# An antibody interface on a bacterial DUF4258 protein

An isoleucine on a strand, with a leucine and a proline just after it, gives this otherwise highly charged site a hydrophobic patch. The target is a bacterial DUF4258 domain-containing protein, possibly one domain of it, and the binder is an antibody Fv. All structures and outcomes here are computed predictions, not laboratory measurements.

Target sequence: MPKAAVNASIPPAAGANAARYVTIIYTKHALEMLAQRKLKKELADECAKNPDKILPAREDKKIYLKNFGKNYLKLIISEEEKQLVVVTLYWLAKKRSEK

Starting design: VH: EVQLQESGPSLVKPSQTLSLTCSVTGDSVTSGRWSWIRKFPGNKLEYMGYISSRGRTYYHPSLKSRISITRDTSKNQYYLQLNSVTTEDTATYYCASREPWVWGAGTTVTVSS VL: DIVLTQSPATLSVTPGDSVSLSCRASQSVKSVLHWYQQKSHESPRLLIKYGNILASGIPSRFSGSGSGTDFTLSINSVETEDFGMYFCQQDLALILTFGGGTKLEIK

Here is the predicted structure of the unmutated complex.
């Protein structure tokens, strides 16, 4: 992402408008979960940059959700002023009513 | 339960500085984001900016050259300072918290000669 | 800036009617849209957060739906205490913006 950001690329999470966040940071725990849960970092980055849904979570954190076909990816995000901190993440099975 | 109360002058002359205080009870100004919002005649609302839990500020770009938001943690207060006001700054000013969004009662400020 | 357009500007109803208020965003705000009520001489009061989550202490006759660019606030069986102004607000972009409001008034 560093070279794309230099060319006035759209920041993550906010789409094309006055985005609040410019970088995505993974905690040590989140990096461990990527490995344990067989998650590609690229998919987590995409969810953080362009989620389908954002919901409140405990302790001022947010839930970022993105539909990747068979499953949703769920990120627990701490929104900092100029960065998104991915605290943990995992796949969610889609509910039947959402097919 | 969070409560917010604005205080300050109701009349300010053009070119002067508007200074408002928000007194917070039921939570700490070091917890969350603490905002200033104003409502113009005609019911148009403008988000002015905030001060974060860590004391960092964000300002609406149209106001960035004239606005300052600060806090005093010992008094559990935060402040709006708006420099070089004109009649276009006449509005009702609100302080507000984020998550949950709770608003103060508002204070009407008229900018007039 | 993300522009929020509310319609109608004024809605005249009789208590007991059910109503829907519209908020349309110029760009997707995902699910991060909030609804407020402001009665005369009162501060704004949060009704719905994140498109469809009822705020604490708000009667169940209020509900929200929609995502992306089109959002609806619904009031099932309007009560006399419900008359006043209703605002939507997006909280996705760094520049937070509000709709122009809908006035709910007695017919």
């Amino acid at each position: 992402m560093p070279k794309a950001a230099v060319n006035a690329s759209i920041p993550p999470a906010a789409g094309a408008n006055a985005a609040r966040y410019v970088t995505i940071i993974y905690t040590k725990h989140a990096l461990e979960m990527l490995a344990q849960r067989k998650l590609k970092k690229e998919l987590a980055d995409e969810c953080a940059k362009n989620p389908d849904k954002i919901l409140p979570a405990r302790e001022d954190k947010k839930i970022y959700l993105k539909n990747f076909g068979k499953n949703y990816l769920k990120l627990i995000i701490s929104e900092e002023e100029k960065q998104l901190v991915v605290v943990t993440l995992y796949w969610l099975a889609k509910k039947r009513s959402e097919k | 339960e969070v409560q917010l109360q604005e205080s300050g002058p109701s009349l300010v002359k053009p070119s002067q500085t508007l200074s408002l205080t928000c007194s917070v009870t039921g939570d700490s100004v070091t917890s969350g984001r603490w905002s200033w919002i104003r409502k113009f005649p005609g019911n148009k609302l403008e988000y002015m900016g905030y001060i974060s839990s860590r004391g960092r500020t964000y300002y609406h770009p149209s106001l960035k050259s004239r606005i300052s938001i600060t806090r005093d943690t010992s008094k559990n207060q935060y402040y709006l300072q708006l420099n070089s006001v004109t009649t276009e700054d006449t509005a009702t000013y609100y302080c507000a918290s984020r998550e949950p969004w709770v608003w103060g009662a508002g204070t009407t400020v008229t900018v007039s000669s | 800036d993300i522009v929020l357009t509310q319609s109608p500007a004024t809605l005249s109803v009789t208590p007991g009617d059910s109503v829907s208020l519209s908020c349309r965003a110029s760009q997707s705000v995902k699910s991060v849209l909030h609804w407020y009520q402001q009665k005369s001489h009162e501060s704004p009061r949060l009704l719905i957060k994140y498109g469809n989550i009822l705020a604490s202490g708000i009667p169940s006759r209020f509900s929200g739906s929609g995502s992306g660019t089109d959002f609806t606030l619904s009031i099932n069986s309007v009560e006399t205490e419900d008359f006043g102004m209703y605002f939507c607000q997006q909280d996705l972009a760094l520049i937070l913006t509000f709709g122009g409001g809908t006035k709910l008034e007695i017919k």

Numbering is sequential along each chain. Binder residues carry a VH or VL prefix, and all others belong to the target. Each round is compared with the reference, the best design so far, which is initially the starting design.

## The Arg20 loop and the Ile54 strand

Round 1 makes the replacement VL L94Y in CDR-L3, where the leucine rests against Arg20. The change is computed to be unfavorable. No reliable pose emerges, and a rigid aromatic ring may suit this loop less well than leucine.

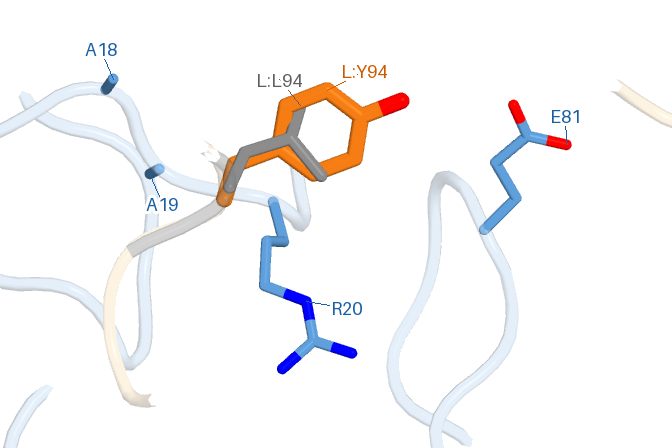
VL L94Y overlaid on the reference pose near Ala19 and Arg20, with the old side chain gray, the new one orange and target residues blue. Here and below, any dashes link polar atoms that lie close in one sampled model; only those that persist from model to model count as bonds in the text.

Round 2 combines VL Y50R and VL L94E. VL Tyr50, in CDR-L2, lies across Ile54, Leu55, Pro56 and Lys62, while VL Leu94 meets Arg20. The pair gives a large predicted loss, with no dependable pose. Both replacements put charge in place of packing surface, and either could be responsible.

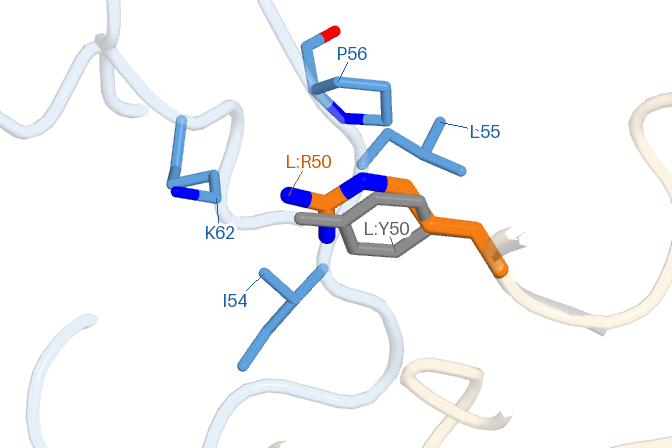
VL Y50R overlaid on the reference pose near Ile54, Leu55, Pro56 and Lys62.

## VH and the charged residues

In round 3, VH Y58R replaces a CDR-H2 tyrosine that only grazes Glu81. The variant scores below the reference. Its placement is uncertain, so there is no evidence of the salt bridge that arginine might offer to Glu81.

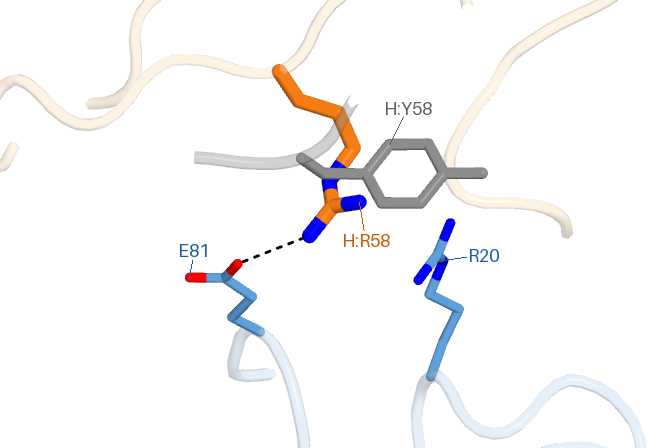
VH Y58R with Arg20 and Glu81.

Round 4 tests VH R33F in CDR-H1, where the arginine sits close to the similarly charged Arg20. The result is a large predicted loss, and the pose becomes unreliable. Despite the apparent repulsion, arginine may be useful here because the acidic Glu79 is also nearby.

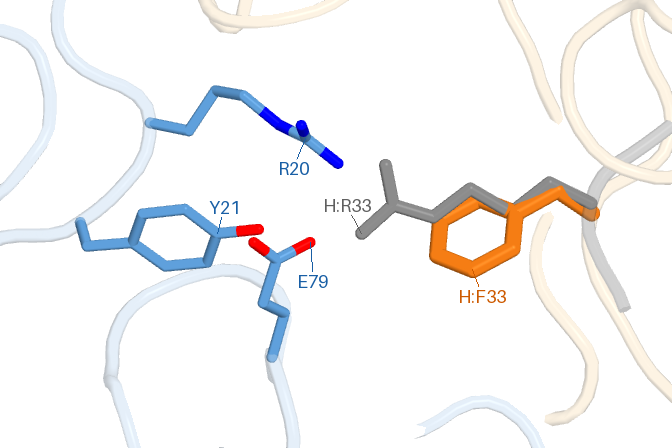
VH R33F overlaid on the reference pose near Arg20, Tyr21 and Glu79.

## Ile54 and the surrounding CDRs

VL V32A, in round 5, shortens a CDR-L1 valine that presses on Ile54. It scores far below the reference, without a well-defined pose. Alanine is probably too small to maintain this hydrophobic contact.

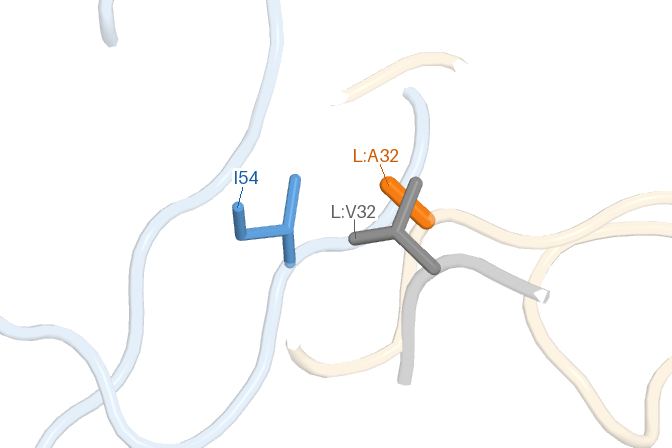
VL V32A with Ile54.

Round 6 introduces VH Y58I, again replacing the tyrosine at the fringe of Glu81. This is computed to be unfavorable, and the complex cannot be placed reliably. Such a faint contact does not explain why both arginine and isoleucine fare worse, though the ring may support the antibody's own structure.

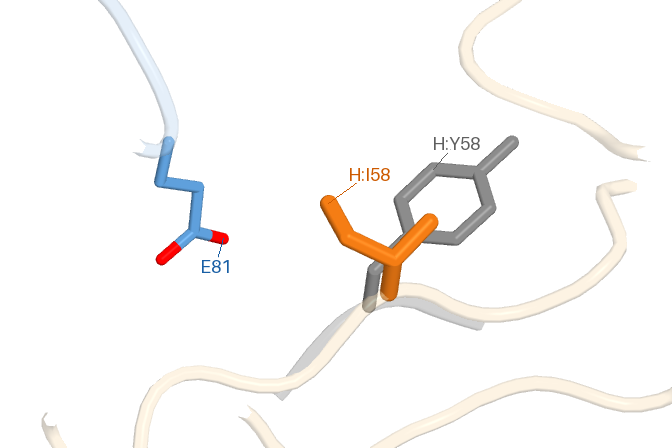
VH Y58I overlaid on the reference pose near Glu81.

Round 7 makes VL D91T, at a CDR-L3 position with no persistent target contact. The variant scores about level with the reference and is not kept. Threonine makes no lasting contact either, but the pose shifts: VL Leu94 leaves Arg20, and VH Arg98 moves away from the positive Lys62. Lost packing and relieved repulsion may offset each other.

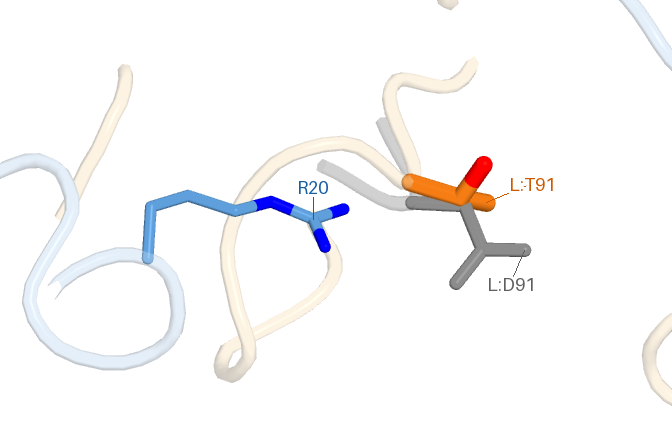
VL D91T with Arg20.

Round 8 pairs VH E99D in CDR-H3 with VL L92Y in CDR-L3. The glutamate brushes Pro56, and the leucine lightly touches Arg20 and Ile54. Together the replacements give a large predicted gain, and this design becomes the reference.

VL Tyr92 lies against both Arg20 and Ile54 and makes a backbone hydrogen bond with Arg20. VL Leu94 adds a backbone-to-backbone hydrogen bond with Ala19 and packing on Tyr21, while framework residue VL Ile2 reaches Ala18. VH Asp99 sits near Asp60, a potentially repulsive pairing. The larger ring plausibly links the target's loop and strand, but neither replacement is tested alone.

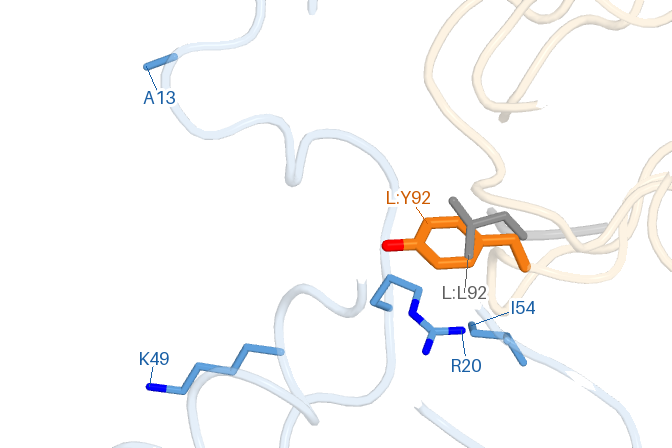
VL L92Y with Ala13, Arg20, Lys49 and Ile54.

## The strand edge and neighboring contacts

Round 9 tests VL S31Q in CDR-L1, where serine contacts Lys53 and hydrogen-bonds to the Ile54 backbone. The replacement is computed to be favorable and is carried forward.

Glutamine preserves both interactions. Elsewhere, salt bridges form between VH Arg33 and Asp60 and between VH Asp99 and Lys62, and VL Tyr50 trades packing on Lys62 for a hydrogen bond. VL Ile2 loses Ala18, and VL Gln27 loses Asn17. The benefit may come from a small repositioning that improves charge pairing.

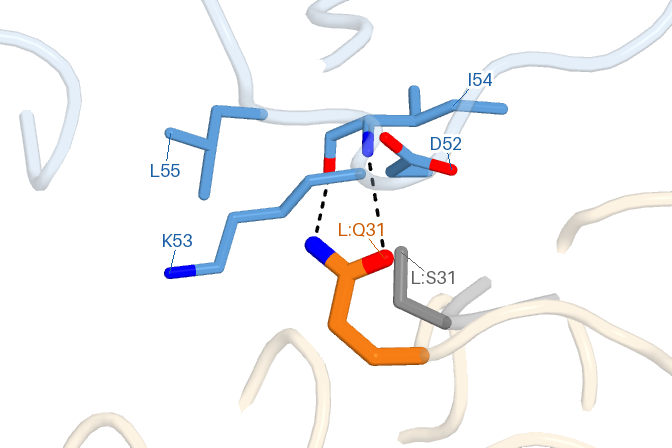
VL S31Q with Asp52, Lys53, Ile54 and Leu55.

Round 10 combines VL Y50E and VL A93V. The tyrosine covers Ile54 through Pro56 and hydrogen-bonds to Lys62, whereas the CDR-L3 alanine just skims Ala19 and Arg20. The variant scores far below the reference and has no trustworthy pose. Glutamate is probably a poor cover for the hydrophobic patch, although valine could also crowd the loop.

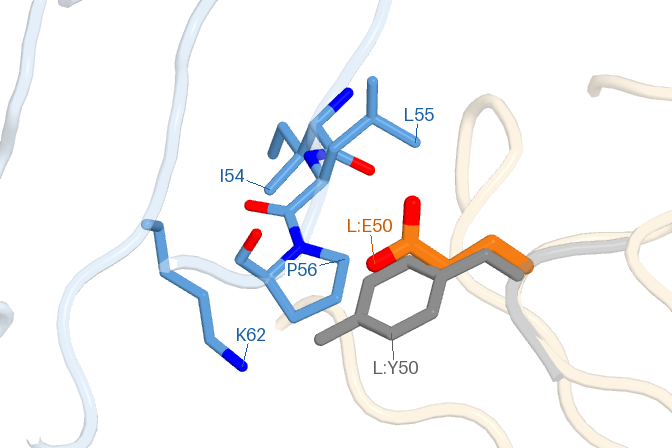
VL Y50E overlaid on the reference pose near Ile54, Leu55, Pro56 and Lys62.

In round 11, VL Y92H replaces the tyrosine that spans Arg20 and Ile54 and makes a backbone hydrogen bond with Arg20. A large predicted loss follows, and the pose is unresolved. Histidine's smaller, more polar ring probably fills this space less well, which supports a role for the tyrosine in round 8.

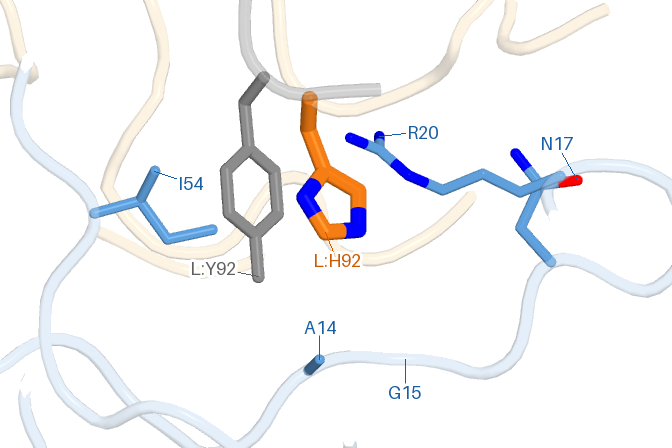
VL Y92H with Asn17, Arg20 and Ile54.

Round 12 makes VL Q31I and VL V32T together. The glutamine meets Lys53 and the Ile54 backbone, and the valine rests on Ile54. This combination is computed to be strongly unfavorable, with no reliable placement. Isoleucine cannot form a side-chain hydrogen bond, and threonine brings a hydroxyl to a hydrophobic contact, so both may contribute.

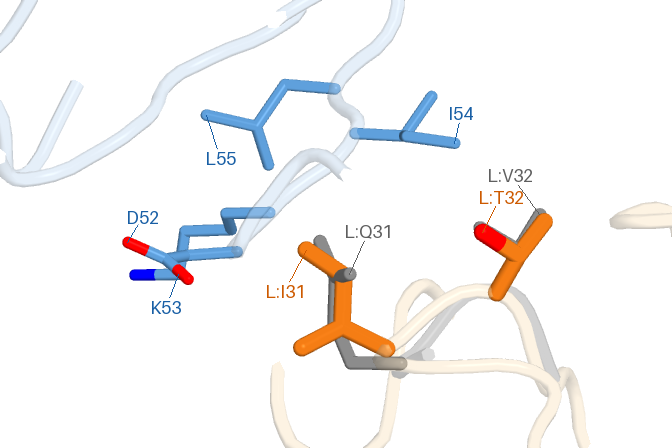
VL Q31I and VL V32T overlaid on the reference pose near Lys53 and Ile54.

VL Q31N, in round 13, shortens the amide side chain that touches Lys53 and hydrogen-bonds to the Ile54 backbone. It scores above the reference and takes its place. Asparagine retains both interactions, while VH Arg56 gains packing on Glu81 and VL Leu94 on Arg20. The salt bridge from VH Arg33 to Asp60 disappears. The shorter amide may seat the antibody better, though its own contacts do not explain the difference.

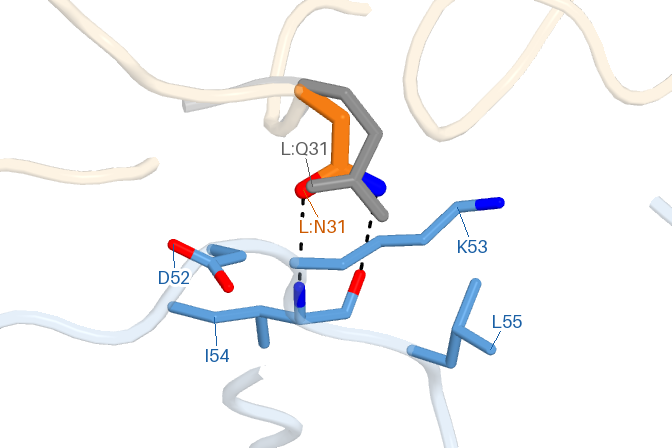
VL Q31N with Asp52, Lys53, Ile54 and Leu55.

Round 14 applies VL N31Y to the asparagine now contacting Lys53 and the Ile54 backbone. The predicted loss is large, and no convincing pose remains. Tyrosine can hydrogen-bond, but its bulky ring probably cannot fit the strand edge as serine, glutamine and asparagine do.

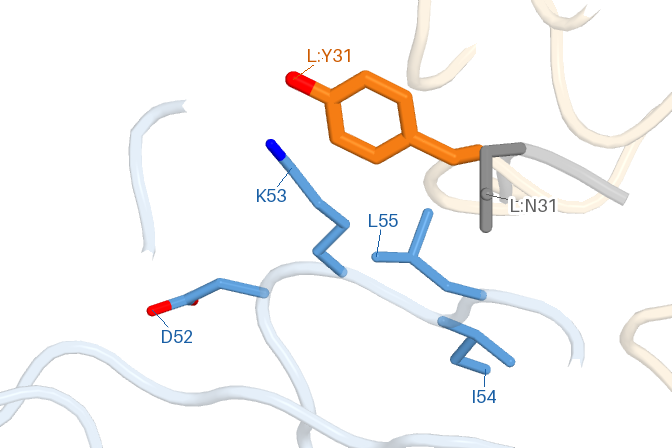
VL N31Y with Asp52, Lys53, Ile54 and Leu55.

## Ala19 to Tyr21 and the adjoining strand

Round 15 pairs VL Y50D with VL L94F. The tyrosine covers Ile54 through Pro56, and the leucine lies along Ala19, Arg20 and Tyr21, with a backbone hydrogen bond to Ala19. The design scores far below the reference.

Aspartate only grazes Ile54 and Pro56, and phenylalanine keeps Arg20 and Tyr21 but loses Ala19. VH Arg33 regains its salt bridge with Asp60, while VH Arg56 leaves Glu81 and takes over Glu80 from VH Arg54. These charge pairs apparently cannot compensate for the weakened VL contacts, and the two replacements' effects cannot be separated.

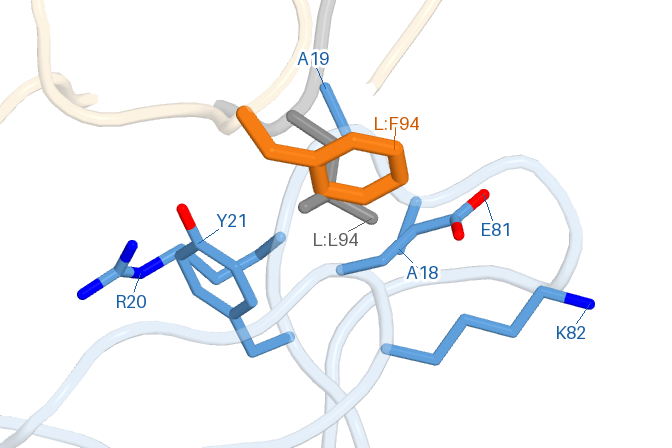
VL L94F with Ala19, Arg20 and Tyr21.

Round 16 combines VL N31V and VL L94I, replacing the residues that hydrogen-bond to the backbones of Ile54 and Ala19, respectively. The outcome is a large predicted loss with an uncertain pose. Valine removes a polar group, and isoleucine's branch near the backbone may disturb CDR-L3. Either could account for the result.

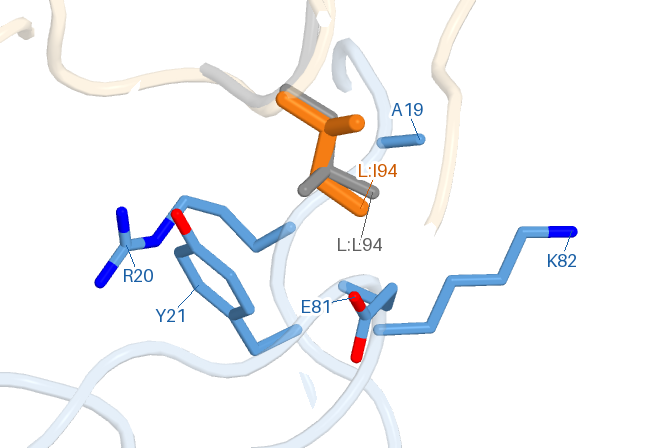
VL L94I overlaid on the reference pose near Ala19, Arg20 and Tyr21.

## The complete interface

The best design comes from round 13 and carries VH E99D, VL S31N and VL L92Y. It scores far above the starting design, and its interface is predicted with confidence.

Final design: VH: EVQLQESGPSLVKPSQTLSLTCSVTGDSVTSGRWSWIRKFPGNKLEYMGYISSRGRTYYHPSLKSRISITRDTSKNQYYLQLNSVTTEDTATYYCASRDPWVWGAGTTVTVSS VL: DIVLTQSPATLSVTPGDSVSLSCRASQSVKNVLHWYQQKSHESPRLLIKYGNILASGIPSRFSGSGSGTDFTLSINSVETEDFGMYFCQQDYALILTFGGGTKLEIK

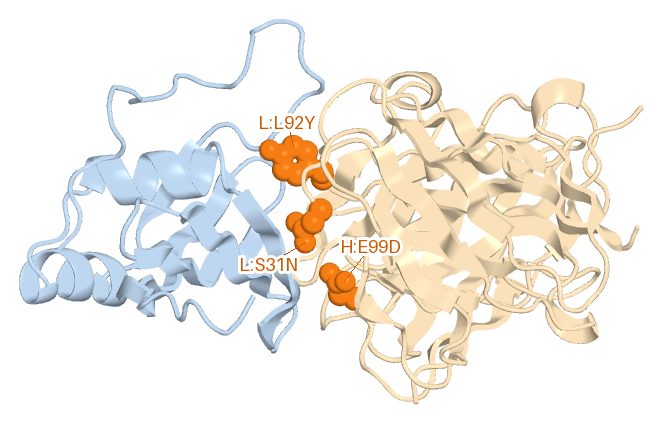
The final complex, with the target pale blue, the binder pale orange and side chains that differ from the start as orange spheres.

The predictions favor surrounding Ile54 with hydrophobic and aromatic side chains: VL Val32, VL Tyr50 extending over Leu55 and Pro56, and VL Tyr92 reaching across to Arg20. At the strand edge, VL position 31 does best with a compact polar amide that hydrogen-bonds to the Ile54 backbone. Leucine at VL position 94 suits the loop from Ala19 to Tyr21.

Around this core, the modelled interface pairs VH Arg98 with Glu79, VH Arg54 with Glu80 and VH Asp99 with Lys62, although these pairs are not individually tested. The predictions also favor keeping VH Arg33, which hydrogen-bonds to the Glu79 backbone, and VH Tyr58. They argue against shrinking VL Val32 or VL Tyr92, and against a bulky ring at VL position 31 or tyrosine at VL position 94. Charge at VL position 50 also appears best avoided, though that evidence comes only from paired replacements.